# Editing a minibinder against a hydrogenase maturation protease

Target, a hydrogenase maturation protease from a Marinimicrobia bacterium: MNFSQLKCYIDRSGYRKILLLGLGNEFRGDDQAGLLLAKVLKERLASDYDINLVLAGTNPENYLDKIIEFAPDVVFVVDSADMKEEPGVVRMVNRSDLDGNLFSTHAFSPGLIEDYVRSQIDCEFKYLLIQGRSFLLGHPISNEVKKSIEEFR

Starting binder, 65 residues: PPKTIDEQIEEKLREYRAQLRHLERVVARADPRDAEEIGEIKREIAFIIKVIRALERKRRARAAQ

Co-folded model of the target and the binder:
Amino acid sequence: MNFSQLKCYIDRSGYRKILLLGLGNEFRGDDQAGLLLAKVLKERLASDYDINLVLAGTNPENYLDKIIEFAPDVVFVVDSADMKEEPGVVRMVNRSDLDGNLFSTHAFSPGLIEDYVRSQIDCEFKYLLIQGRSFLLGHPISNEVKKSIEEFR
Amino acid sequence: PPKTIDEQIEEKLREYRAQLRHLERVVARADPRDAEEIGEIKREIAFIIKVIRALERKRRARAAQ
């Protein structure tokens, strides 16, 4: 998935208020990629939509009130994953794939966040994942993943 | 036919209550030397309880209508 495909999806869906929930660990290589991609998406989309950026790191449960008070049409959970793809590949995945295929070294299942938020407000959740190469402590983001993120700018 | 909202709530409650019991058992049997891992599991337990309570409130609110 590239930026044009993402924007087409947003426009076709009619979303106007968008919350970008960035997840990741800035100290673990490509595990920070969701945080960086969420920042780039905020910059690129802000002129066309009502965008709120929440960089939740590894503790999204601390930001539930902020999400609920914003009352978005959609929450995009932006995170890195091992999807067995080439590094830097971006996909929008179903929640069912998340529950069955995710091994996360940070934060518990994003589905728990979705269920809490949707118990309080009527909004959609979408999962925007970027394939990492390496998640090693103390490592910077890999060049392939960084290049892919910059293509969304 | 798709599941109703009430059916979805009941299914999620069943799943989360089962997961809660599982994680509580894991913590009870854990080696105390795994303090960081135990702490992460306890945080997950706390949040699952919060989700269960939220779903129970939603069910109750829908039943009152």

The site includes the target's helical residues E61, L64, R95, L112, I113, D115, Y116 and R118 to Q120, plus loop residues such as F108. The binder meets it with helices 1 and 2. All structures are computed models, and all binding outcomes are predicted from them, not measured.

Each candidate is compared with the reference, the best design so far. Edited residues always belong to the binder.

## 1. R43H and A54D

What would you expect from R43H with A54D?

Prediction: Expect much weaker binding. The candidate cannot be placed reliably on the target. In helix 2, histidine replaces an arginine salt-bridged to target E61, and charged aspartate replaces an alanine against target Y116. Either could be costly.

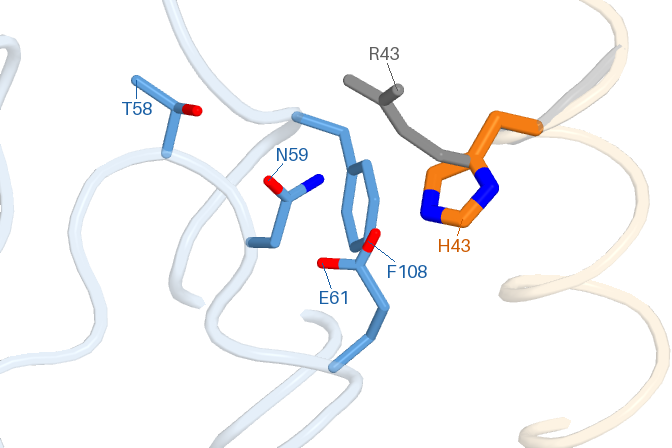
R43H laid onto the earlier pose near target T58, N59, E61 and F108, with the old side chain gray, the new one orange and target residues blue. In every panel, a dashed line is a polar contact in that particular model; the discussion ignores those that don't recur across predictions.

## 2. F47M and R57E

Would F47M with R57E make a stronger or weaker binder?

Prediction: Much stronger. In helix 2, M47 keeps phenylalanine's contacts with target L64, F108, L112, I113 and Y116, dropping E61. Position 57 stops grazing target Y116 and Q120, and binder K58 loses its contacts. These losses don't explain the gain, though flexible methionine may suit the hydrophobic patch better. Both edits carry forward.

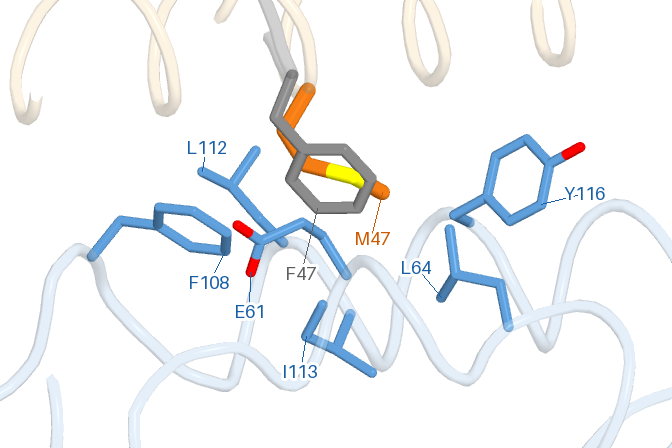
F47M among target L64, F108, L112, I113 and Y116.

## 3. Y16L and M47L

Is binding impaired by Y16L with M47L?

Prediction: Yes, severely. In helix 1, Y16 lies against target L112 and D115 and hydrogen-bonds to D115; leucine only brushes L112. L47 no longer reaches target L64 or Y116. Either loss could contribute.

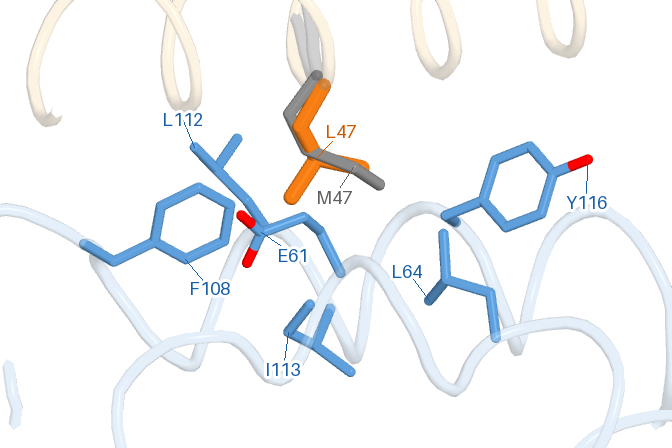
M47L near target L64, F108, L112, I113 and Y116.

## 4. E40Y and M47L

Does the E40Y, M47L candidate hold the target more tightly?

Prediction: Seemingly not; its grip loosens greatly. In helix 2, Y40 rests on target H106 and A107, where glutamate just grazes A107. But L47 loses target L64 and I113. Both leucine candidates miss L64 and lose binder R43's hydrogen bond to target T58, casting suspicion on M47L.

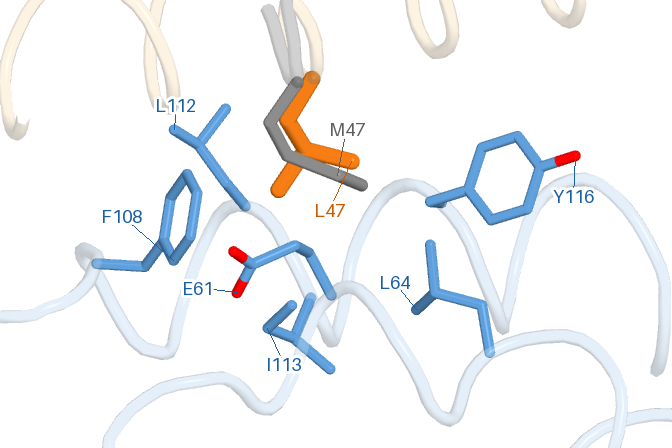
M47L beside target L64, F108, L112, I113 and Y116.

## 5. V51A and A54G

Does V51A with A54G compromise binding relative to the reference?

Prediction: Yes, heavily. No dependable complex emerges. In helix 2, V51 covers target L112 and Y116, and A54 also touches Y116. Shrinking both probably removes too much hydrophobic contact.

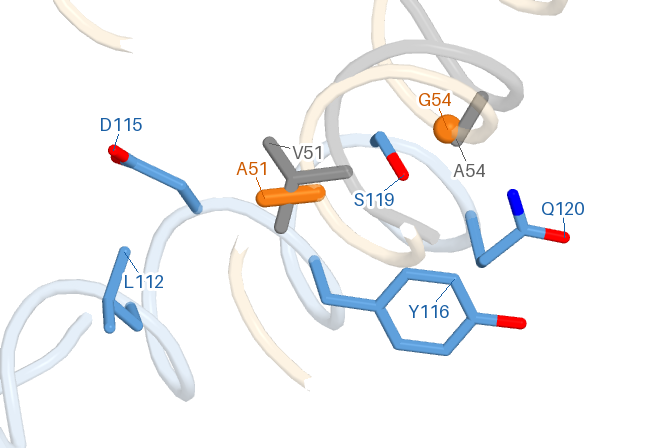
V51A and A54G near target L112, D115, Y116, S119 and Q120.

## 6. E15M and A54G

What would you expect from E15M with A54G?

Prediction: Expect stronger binding, probably. Position 15, in helix 1, has no lasting target contact before or after. G54 gives up target Y116 and skims S119 and Q120. Binder E57 now hydrogen-bonds to target Q120, and K58 to the target's R118 backbone, so glycine may allow a closer approach. Its presence here suggests V51A as the problem in candidate 5. Both edits carry forward.

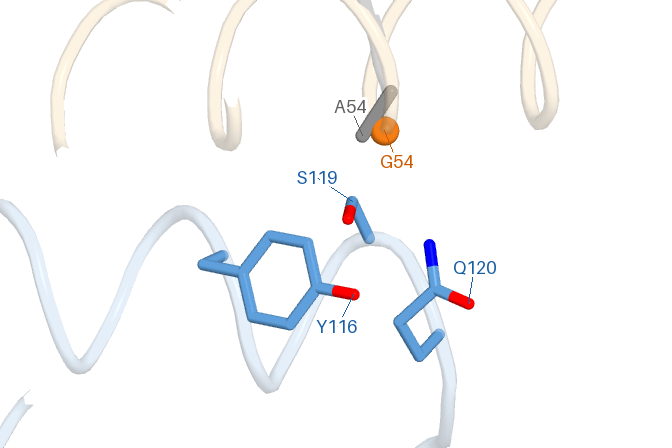
A54G beside target Y116, S119 and Q120.

## 7. K12L and G54A

Would K12L with G54A make a stronger or weaker binder?

Prediction: Much weaker. The binder docks differently, with neither new residue steadily touching the target. In helix 1, K12 forms a salt bridge with target D115, despite the like-charged R95 nearby. Leucine cannot, which may explain the shift, although restoring A54 could contribute.

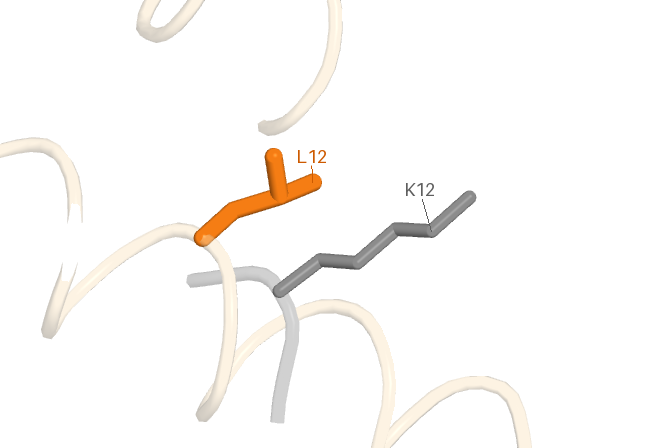
K12L, with the old binder laid onto the new pose and no target residue close enough to draw.

## 8. K12F and E57R

Is binding impaired by K12F with E57R?

Prediction: Yes, severely. The modelled placement is uncertain. Phenylalanine removes the charge that pairs with target D115, and arginine replaces the glutamate bonded to target Q120. The starting binder docks with R57, making K12F the likelier cause.

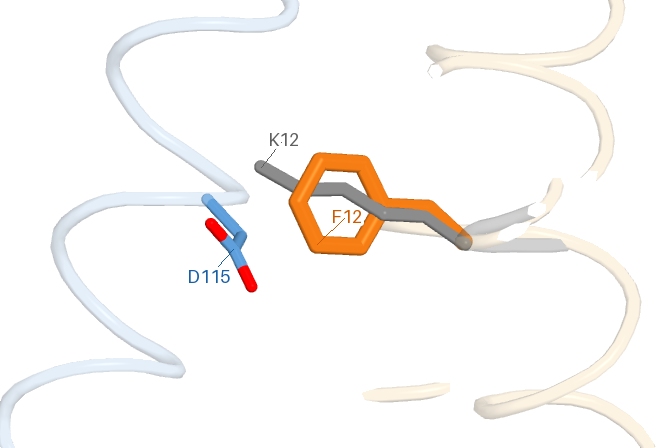
K12F next to target D115.

## 9. E40K and E57D

Does the E40K, E57D candidate hold the target more tightly?

Prediction: Seemingly not; its grip stays similar. K40 touches target A107 as glutamate does, despite the reversed charge. The shorter D57 loses the hydrogen bond to target Q120, suggesting that bond is dispensable. Neither edit is kept.

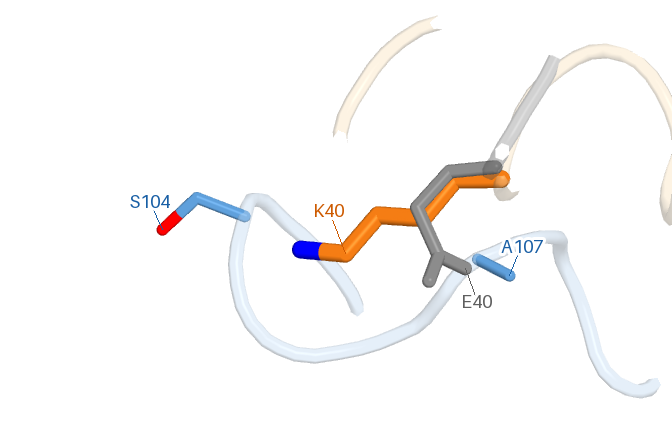
E40K near target S104 and A107.

## 10. Y16F and K50Y

Does Y16F with K50Y compromise binding relative to the reference?

Prediction: Yes, heavily. The model finds no convincing arrangement. F16 lacks the hydroxyl that bonds to target D115, while Y50 puts a bulky ring in helix 2 where lysine lies along target Y116. Their effects cannot be separated.

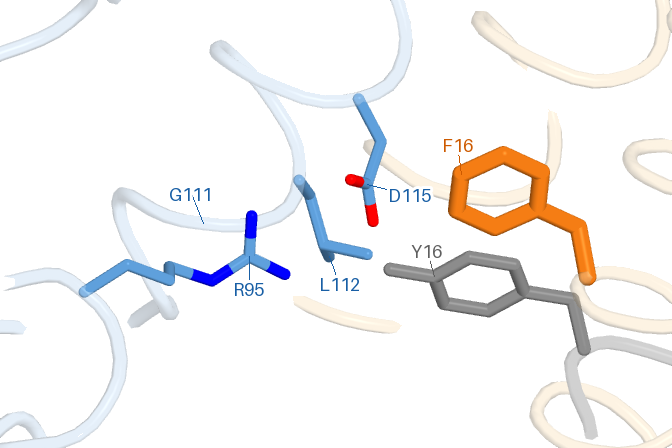
Y16F near target R95, G111, L112 and D115.

## 11. Y16R and V26I

What would you expect from Y16R with V26I?

Prediction: Expect much weaker binding, likely. R16 keeps contact with target L112 and trades tyrosine's hydrogen bond to D115 for a salt bridge, but brings positive charge near target R95. Position 26, in helix 1, stays off the interface. Repulsion or the missing ring may outweigh the new bridge.

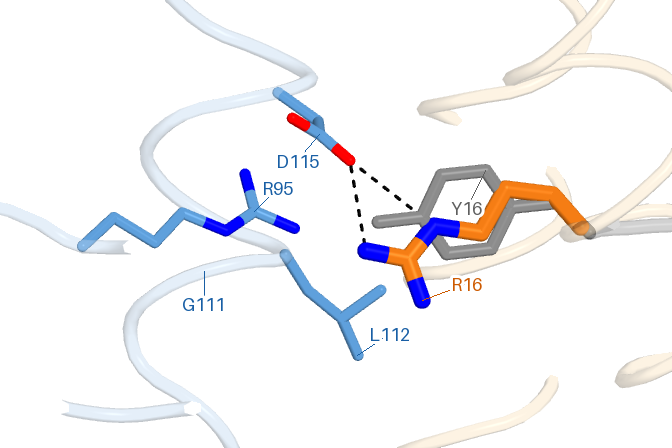
Y16R beside target R95, G111, L112 and D115.

## 12. E24Q, E57Q and A61R

Would E24Q, E57Q and A61R together make a stronger or weaker binder?

Prediction: Stronger. Position 24, in helix 1, remains away from the target, and Q57 preserves the hydrogen bond to target Q120. In helix 2, long R61 hydrogen-bonds to the target's S119 backbone, which alanine doesn't reach. That is a plausible, though unisolated, source of the gain. All three edits carry forward.

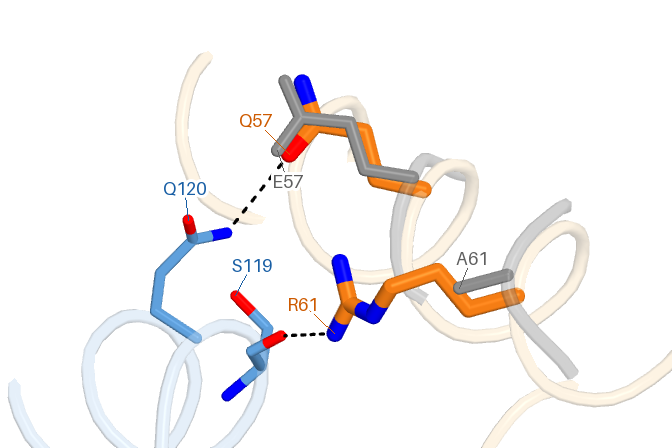
E57Q and A61R near target S119 and Q120.

## 13. R43K and K50V

Is binding impaired by R43K with K50V?

Prediction: Yes, severely. R43 forms a salt bridge with target E61 and a hydrogen bond to the T58 backbone; lysine instead hydrogen-bonds to N62 and the E61 backbone. Shorter V50 retains target Y116 but loses L64. Reach may matter at both positions.

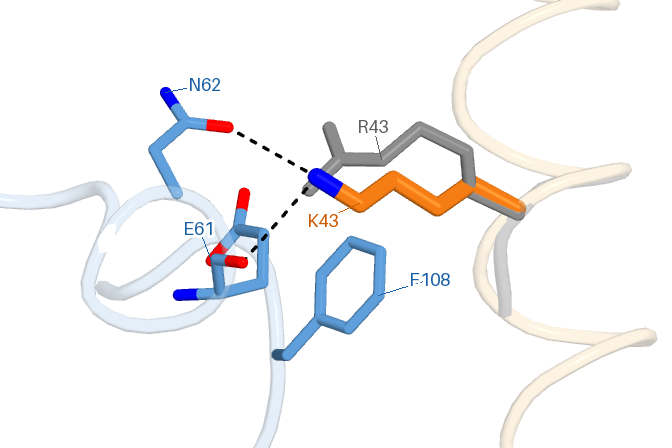
R43K near target E61, N62 and F108, with the old binder laid onto the new pose.

## 14. M47W and Q57L

Does the M47W, Q57L candidate hold the target more tightly?

Prediction: Seemingly not; its grip loosens greatly. No trustworthy docking results. Tryptophan may overfill methionine's hydrophobic patch. Leucine cannot hydrogen-bond to target Q120, but candidate 9 tolerates that loss, so M47W is more suspect.

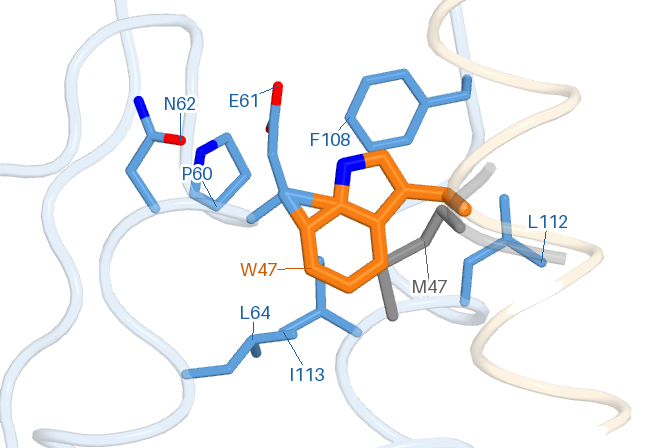
M47W among target E61, L64, F108, L112 and I113.

## 15. V51W and K58L

Does V51W with K58L compromise binding relative to the reference?

Prediction: Yes, heavily. The binder's position is unresolved. Tryptophan probably crowds valine's space against target L112, D115 and Y116, while L58 forfeits lysine's hydrogen bond to the target's R118 backbone.

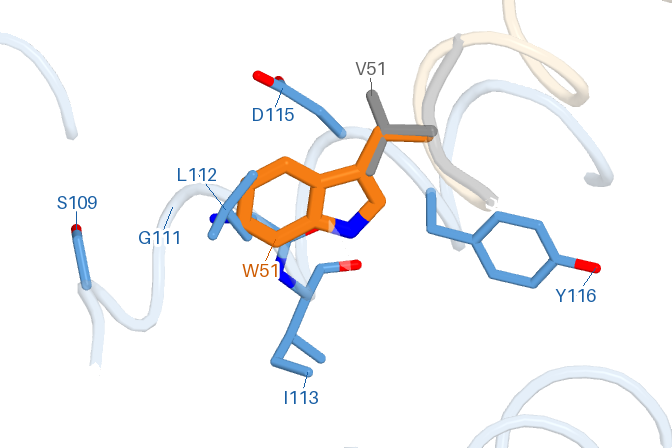
V51W laid onto the earlier pose near target L112, I113, D115 and Y116.

## 16. M47V and L55F

What would you expect from M47V with L55F?

Prediction: Expect much weaker binding. V47 touches target E61, F108 and L112 but loses L64, I113 and Y116. In helix 2, F55 leans on target D115 and S119, where leucine just brushes S119. Valine is probably too short, though F55 may share responsibility.

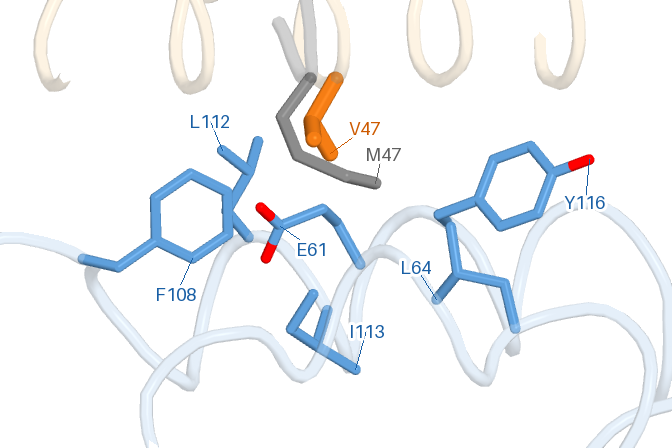
M47V near target E61, L64, F108, L112, I113 and Y116.

## What this target wants

Candidate 12 is the overall best, carrying E15M, E24Q, F47M, A54G, R57Q and A61R. It has a confidently modelled interface and is predicted to bind far better than the start.

Final binder: PPKTIDEQIEEKLRMYRAQLRHLQRVVARADPRDAEEIGEIKREIAMIIKVIRGLEQKRRRRAAQ

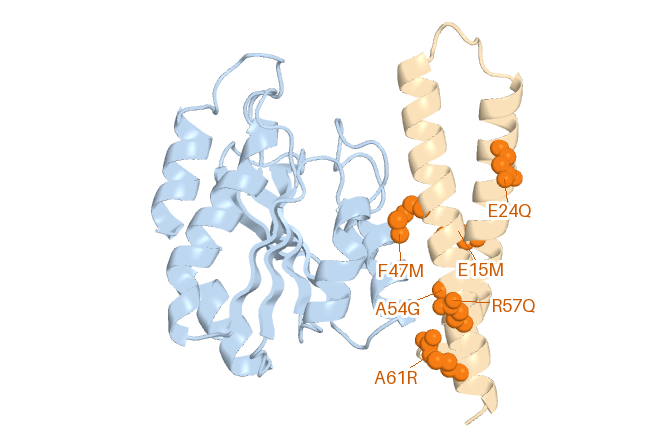
The final complex, with the target pale blue, the binder pale orange and side chains differing from the start as orange spheres.

Since edits come in groups, individual preferences are inferences. The predictions favor a hydrophobic center: long, flexible methionine at binder position 47 spanning target L64, F108, L112, I113 and Y116, flanked by I48, medium-sized V51 and long K50.

Around it, they favor binder K12's positive charge and Y16's hydroxyl-bearing ring at target D115, and R43's reach to target E61. Further along helix 2, they favor tiny G54 and long polar Q57, K58 and R61 facing target R118 to Q120. Binder positions 40 and 57 appear more forgiving.

The predictions argue against short, branched or oversized replacements at binder position 47, shrinking or enlarging V51, removing K12's charge, and replacing Y16 or R43.